# Substitutions in a minibinder against a Turicibacter acetyltransferase

The target was a GNAT family acetyltransferase from Turicibacter, or possibly one domain of it.

Target sequence: MLQPYIEGELVYLSELKKEELPLLLELYEDEEFMEDFGYIEGVVQTYESLYTWYEELKLSEDEIFYSVYEKKTQEWIGFISLMDINEGEREGWLVIGLTQIKRGKGFGKEAMFYLINEAFHQGLTTIRLSVLSHNERAIRLYKKLGFKLEMIYPKEQFPNFFQVDIIELSLEETEFNSR

Starting binder, 72 residues: MRRRFAKRQLGTVYFDDGSYYIARLLAKKRLDDGRSVEVYLLDNDRVLIAVKEPGSFYVEIVATMPLEEFLR

Structure prediction before any mutation:
Amino acid sequence: MLQPYIEGELVYLSELKKEELPLLLELYEDEEFMEDFGYIEGVVQTYESLYTWYEELKLSEDEIFYSVYEKKTQEWIGFISLMDINEGEREGWLVIGLTQIKRGKGFGKEAMFYLINEAFHQGLTTIRLSVLSHNERAIRLYKKLGFKLEMIYPKEQFPNFFQVDIIELSLEETEFNSR
Amino acid sequence: MRRRFAKRQLGTVYFDDGSYYIARLLAKKRLDDGRSVEVYLLDNDRVLIAVKEPGSFYVEIVATMPLEEFLR
């Protein structure tokens, strides 16, 4: 079972709390952030949609969702999550989203490193993620962490939802531990 | 003939005609092949029955129906 609090050097991760939903909402209202995550213009979140989802999250057995805080400033800087955790296949799917101003400062790399390390310590052997093909900075980061190409989903496969191809990357525990 | 998809992001489901709804998860069951069958109540009083691949923000639509039909 993944720890509810994970402390790194630059950031710490703490399970999402109800009081943090306005911060998550603000992030999902950011147009630049949504270009990395939103595939269709006009999809919006509201406090009600987030609260509905949060109530489901509290009962979930296959997802954990962390707020990410910068230690120096104590600022909420985004989220990181492991979802669709499958104990039988020993795998889970990582999602990370940081505020635009906090990108490129090593916070994402550290948040991912500590969550992945915790996941492998808890018995998973594979971490997967999806990324839009135009998000070159994220792809470079994931490859530096040892993620490798697993699959490409052409944008034509999901008309009206994709602007670009979706890339699936994966990371095995043995590759993570060796570098 | 034609597979239909919806995008699910947090508590919102978005359909390819541009409509979207707050979705509450009523049931979820993992299949032997790793996919999940998920049943949602939408805030327009319709039920969505969907299949989700792990890690996807998209679900394949199996059926939609009014809530009263689902409860029969």

The site on the target included a helical patch around Tyr28, Leu50 and Trp53, a loop from Tyr39 to Thr46, the acidic residues Glu56, Asp62 and Asp84, and an aromatic cluster of Phe158, Phe161 and Phe162. All structures and binding effects here were computed, not measured. Each candidate carried substitutions in the binder and was compared with the working design, the best one up to that point.

## Arg24Ser and Gly55Phe

The Arg24Ser and Gly55Phe candidate was predicted to lose much of its affinity. Strand position 24 only grazed the target before and after. In a binder loop, Phe55 rested against target Trp93 but lacked the backbone hydrogen bond that Gly55 had made to target Asp84. Binder Phe57 also left target Val95. The loop change seemed the likelier cause, though it was not isolated.

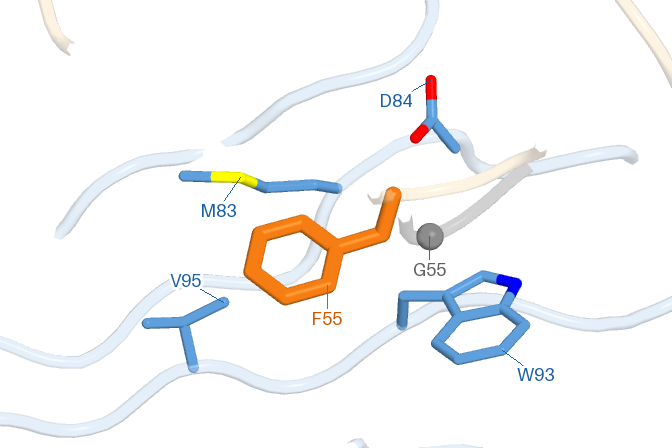
Gly55Phe near target Asp84 and Trp93, with the old residue in gray, the new one in orange and target residues in blue. Dashes in these pictures mark polar contacts in a single prediction; some don't hold up in repeat predictions, and the text doesn't count them.

## Arg24Glu

It seemed from the prediction that Arg24Glu left affinity higher. Arg24 had brushed target Thr52 and Glu56, whereas Glu24 brushed only Thr52, and the backbone of binder Leu25 lost its hydrogen bond to Glu56. These contacts did not explain the gain. The candidate became the working design.

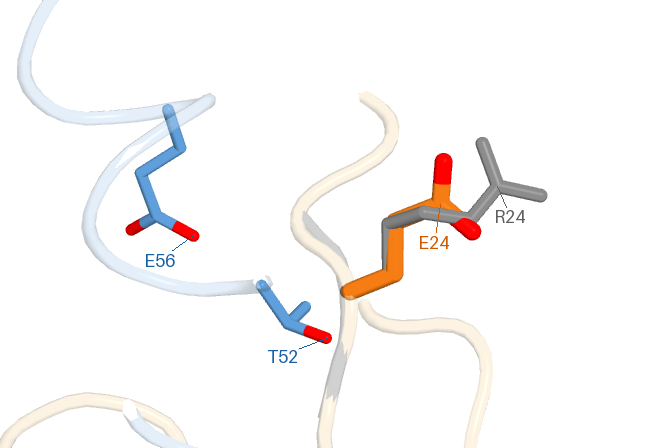
Arg24Glu beside target Thr52 and Glu56.

## Leu10Glu

Leu10Glu sharply reduced predicted affinity. From its loop, Leu10 had nestled among target Tyr28, Gln45, Leu50 and Trp53. Glutamate hydrogen-bonded to Tyr28 and stayed against Leu50 and Trp53, but no longer packed with Gln45. The new bond probably could not repay the cost of stripping water from a carboxylate in such hydrophobic surroundings.

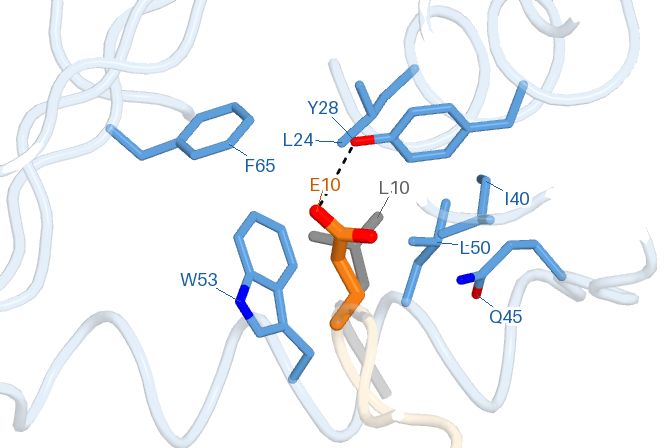
Leu10Glu among target Tyr28, Gln45, Leu50 and Trp53.

## Gly11Leu and Tyr20Lys

With Gly11Leu and Tyr20Lys, the modelled interaction was strongly disfavoured. Loop residue Gly11 had lain just within reach of target Gln45, Ser49 and Trp53, and strand residue Tyr20 had leaned on target Val44. The candidate could not be placed reliably, so its contacts were unknown. Leucine may have crowded the loop, but the lysine could also have been responsible.

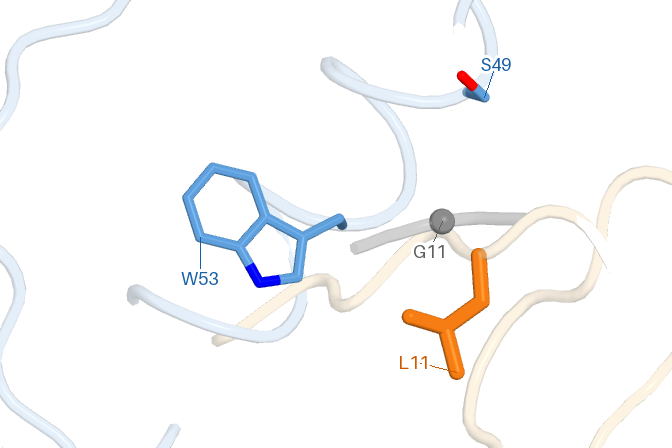
Gly11Leu near target Ser49 and Trp53, with the variant laid onto the earlier design's pose.

## Gln9Glu and Arg30Gln

When Gln9Glu and Arg30Gln were applied, predicted binding went down. In the first strand, Glu9 kept glutamine's contacts with target Tyr28 and Gln45 but lost those with Tyr39. In the third strand, Arg30 had formed a salt bridge with target Asp62, hydrogen-bonded to the Ile85 backbone and lain against Asn86. The shorter, neutral Gln30 only skimmed Asn86. Either loss could have mattered.

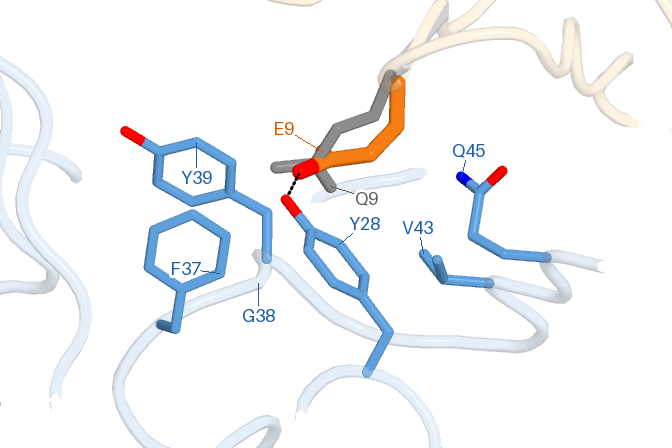
Gln9Glu near target Tyr28, Tyr39 and Gln45.

## Glu24Asp and Lys52Ile

After Glu24Asp and Lys52Ile, the complex was expected to form much less readily. Asp24 sat close to the like charge of target Glu56. In the fifth strand, Ile52 made no lasting contact where lysine had formed a salt bridge with target Asp84, and binder Thr12 lost its hydrogen bonds to target Val44 and Gln45. Both substitutions plausibly worsened the match to this acidic surface.

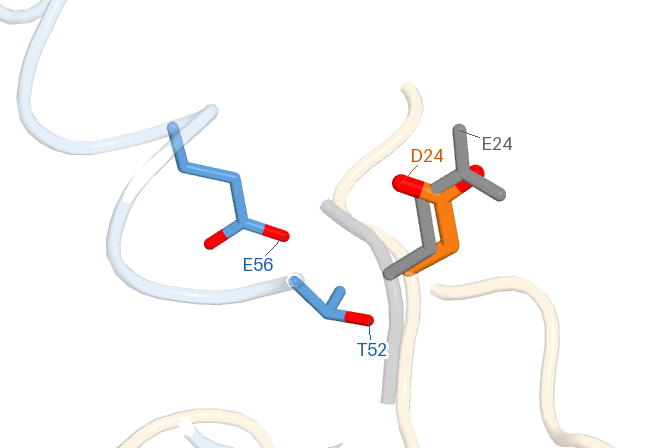
Glu24Asp beside target Thr52 and Glu56.

## Lys7Tyr and Tyr20Gln

The Lys7Tyr and Tyr20Gln candidate gained predicted affinity. Strand residue Lys7 had lain against target Tyr39 and Phe161. Tyrosine packed with Ile40, Phe161 and Phe162 and hydrogen-bonded to the Gly38 backbone. Gln20 traded tyrosine's contact with target Val44 for packing on Val43 and hydrogen bonds to the backbone of Gly42 and Val44.

An aromatic ring seemed to suit the phenylalanines, and an amide the exposed loop backbone, though their contributions could not be separated. Both joined Glu24 in the working design.

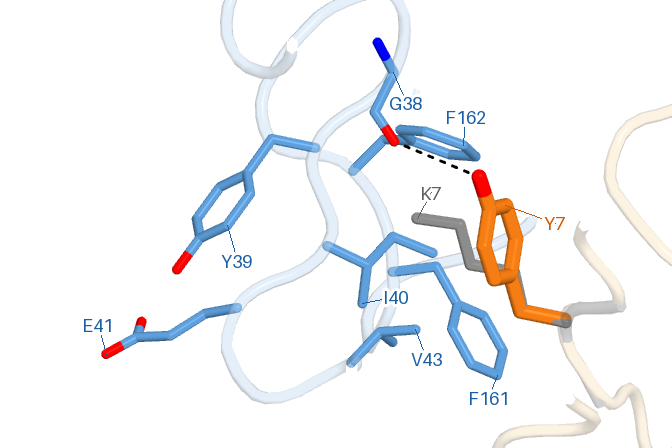
Lys7Tyr among target Gly38, Tyr39, Ile40, Phe161 and Phe162.

## Leu10Thr and Tyr14Phe

Leu10Thr with Tyr14Phe appeared to leave computed affinity lower. Thr10 hydrogen-bonded to target Gln45 instead of packing against it, and offered less nonpolar surface to Tyr28, Leu50 and Trp53. In the second strand, Phe14 lacked the hydroxyl for tyrosine's bond to the target Glu41 backbone, and also lost touch with Phe161. Both may have contributed.

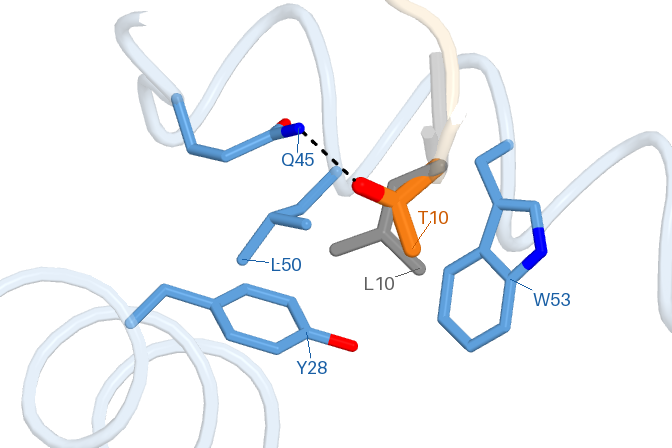
Leu10Thr among target Tyr28, Gln45, Leu50 and Trp53.

## Leu25Trp and Tyr58Gln

The Leu25Trp and Tyr58Gln pair reduced modelled affinity. Strand residue Trp25 lay against target Glu56 as leucine had, and added a backbone hydrogen bond to it. In the sixth strand, Tyr58 had contacted target Phe158 and Phe162, while Gln58 reached only Phe158, which binder Phe5 no longer touched. A polar amide may have covered the aromatic cluster poorly, though the tryptophan could not be cleared.

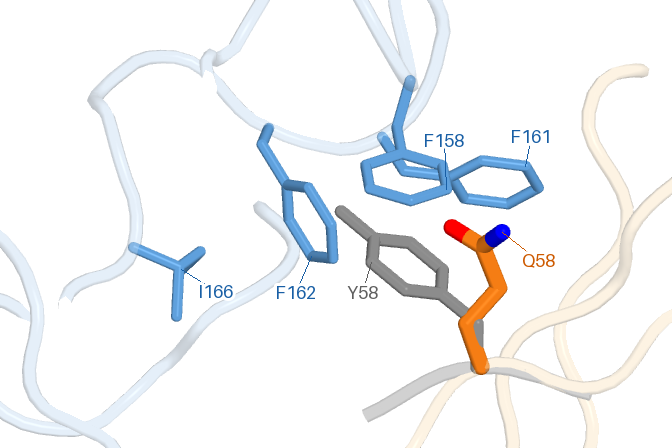
Tyr58Gln facing target Phe158, Phe161 and Phe162.

## Tyr7Lys and Gln20Ser

Under Tyr7Lys and Gln20Ser, interaction was predicted to be disfavoured. Lys7 kept the contacts with target Gly38, Ile40 and Phe161 but missed Phe162. Ser20, apparently too short, lost glutamine's hydrogen bonds to the target Gly42 and Val44 backbone and made no stable contact. The result supported Tyr7 and Gln20 as a pair without showing which mattered more.

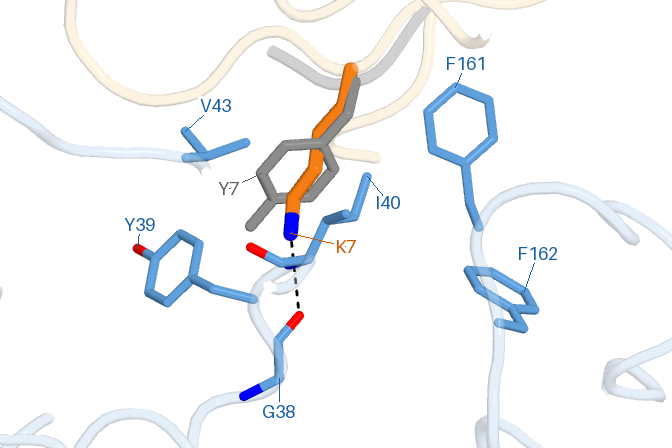
Tyr7Lys near target Gly38, Ile40, Phe161 and Phe162.

## Thr12Leu

When Thr12Leu was applied, expected binding stayed about flat. This second-strand position exchanged a hydrogen bond to target Gln45 for packing against Gln45 and Ser49, while binder Tyr7 lost its bond to target Gly38. The added nonpolar contact may have roughly offset the lost bonds. The working design kept threonine.

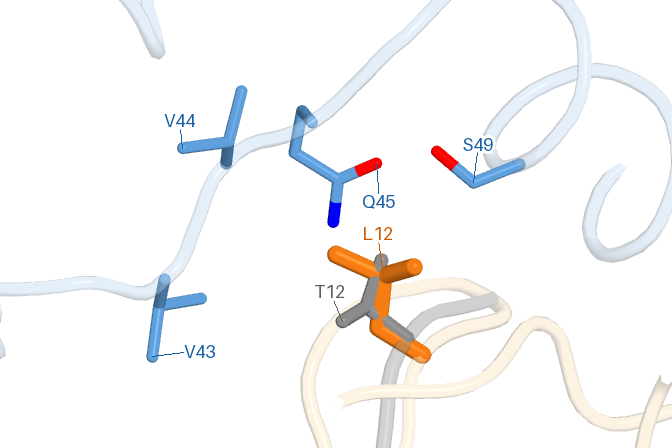
Thr12Leu beside target Val43, Val44, Gln45 and Ser49.

## Gly55Trp

With Gly55Trp, the modelled complex formed far less readily. The indole met target Trp93 and Tyr153, but glycine's backbone hydrogen bond to target Asp84 disappeared, as it had with phenylalanine. Binder Phe5, Tyr7 and Arg30 also lost contacts. Accommodating the ring probably displaced the loop, at a cost greater than the new packing returned.

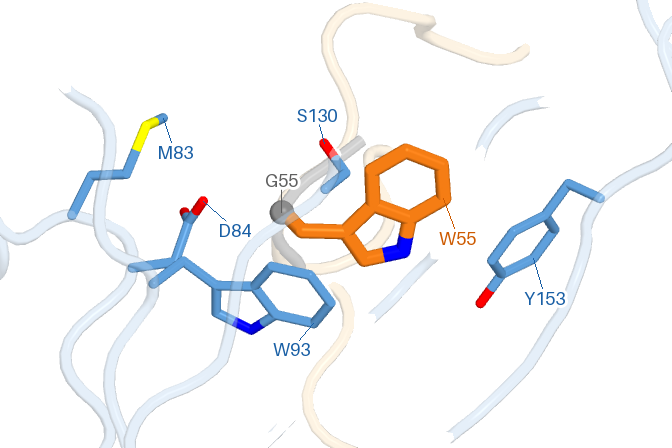
Gly55Trp near target Asp84, Trp93 and Tyr153.

## Gly55Asp

The Gly55Asp candidate suffered a large loss of predicted affinity. Aspartate touched target Trp93 and came near the like charge of Glu168. The backbone bond to target Asp84 was again missing, and binder Arg30 lost its contacts with target Ile85 and Asn86. Since aromatic and acidic replacements shared the Asp84 loss, the loop probably depended on glycine's small size or backbone freedom, with repulsion an extra burden here.

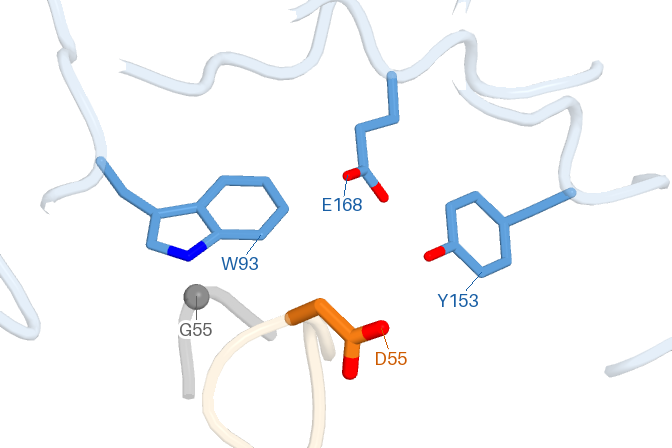
Gly55Asp near target Trp93, Tyr153 and Glu168, with the old binder laid onto the new pose.

## Tyr7Phe and Tyr40Trp

Tyr7Phe with Tyr40Trp seemed to leave predicted affinity much lower, and no trustworthy binding arrangement emerged. Phenylalanine lacked the hydroxyl with which Tyr7 could bond to the target Gly38 backbone. Binder Tyr40, in the fourth strand, had made no persistent target contact, so tryptophan might have disturbed the binder's own fold. Neither explanation could be checked against new contacts.

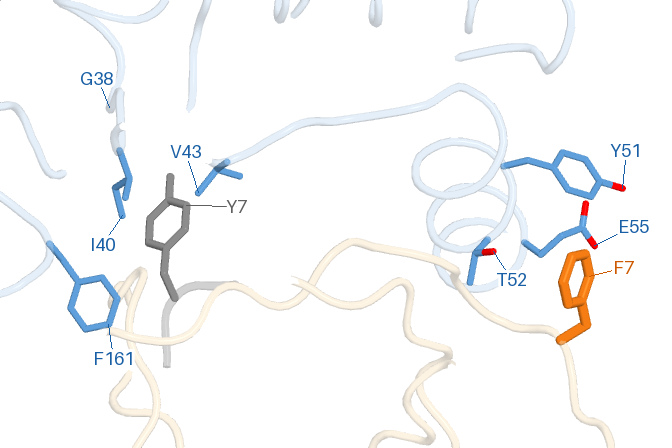
Tyr7Phe near target Gly38, Ile40, Val43 and Phe161, with the variant laid onto the earlier design's pose.

## Asp16Glu and Tyr58Val

Asp16Glu together with Tyr58Val enhanced predicted affinity. Loop residue Asp16 had simply rested on target Asn160, whereas the longer Glu16 also hydrogen-bonded to it and reached Phe161. Val58 kept tyrosine's contacts with target Phe158 and Phe162 and added Phe161, which binder Phe5 now touched too.

A compact hydrophobic side chain may have let the cluster settle closer, although neither substitution was tested alone. Binder Tyr7 and Tyr14 lost their hydrogen bonds to the target backbone, so these were evidently dispensable here. Both substitutions entered the working design.

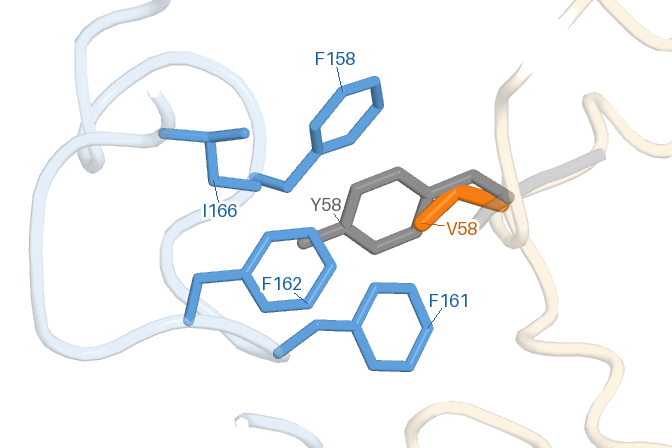
Tyr58Val facing target Phe158, Phe161 and Phe162.

## Leu10Ile and Arg30Lys

Under Leu10Ile and Arg30Lys, the computed interaction was disfavoured. Ile10, branched nearer the backbone, kept target Tyr28, Leu50 and Trp53 but lost Gln45. Lys30 preserved the salt bridge to target Asp62 and the bond to Ile85 but left Asn86, and binder Pro54 came away from target Trp93. Shape apparently mattered beyond hydrophobicity and charge at one or both positions.

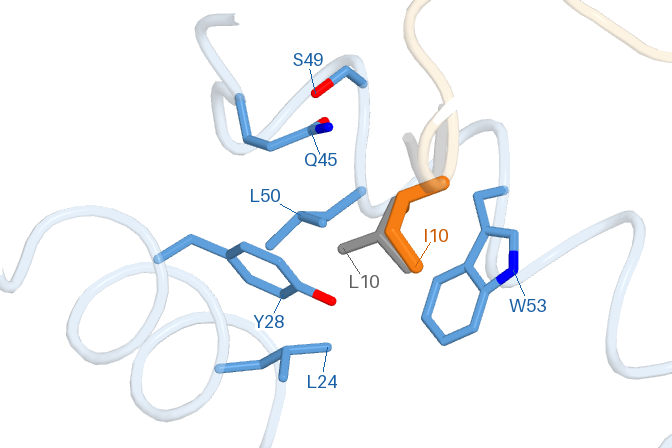
Leu10Ile among target Tyr28, Gln45, Leu50 and Trp53.

## The resulting design

The best design carried Lys7Tyr, Asp16Glu, Tyr20Gln, Arg24Glu and Tyr58Val. It was predicted to bind far better than the starting binder, with a confidently modelled interface.

Final sequence: MRRRFAYRQLGTVYFEDGSQYIAELLAKKRLDDGRSVEVYLLDNDRVLIAVKEPGSFVVEIVATMPLEEFLR

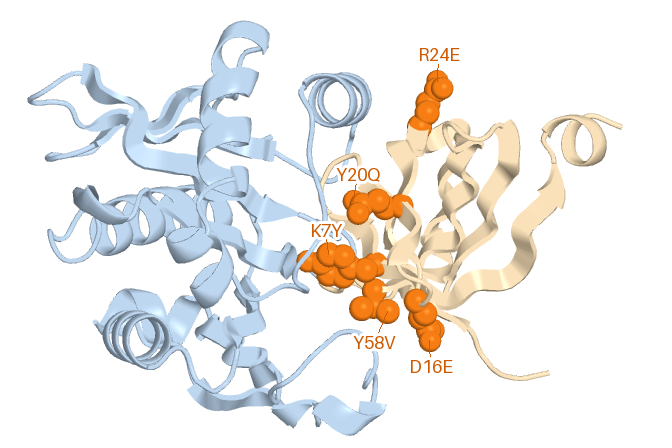
The whole final complex, with the target in pale blue, the binder in pale orange and side chains that differ from the start as orange spheres.

## What the predictions favoured

At the target's helical patch, the predictions favoured leucine at binder position 10 and argued most clearly against glutamate there. Over the target's phenylalanine cluster, they favoured nonpolar coverage from binder Phe5, Tyr7, Tyr14 and Val58, with Glu16 at the edge. Binder Gln20 suited the backbone of the target loop at Gly42 and Val44, while position 12 accepted threonine or leucine.

The target's acidic residues were paired with positive side chains: binder Arg8 with Glu56, Lys28 and Arg30 with Asp62, and Lys52 with Asp84. Glutamate was nevertheless preferred to arginine at binder position 24, for reasons the contacts left open.

The predictions favoured keeping binder Gly55 and its backbone bond to target Asp84, and perhaps Gly11 as well. They argued against side chains at position 55 and, less directly, against giving up the salt bridges at 30 and 52 or making 58 polar. Only positions 10, 12, 24 and 55 were ever changed alone, so preferences elsewhere remained tentative.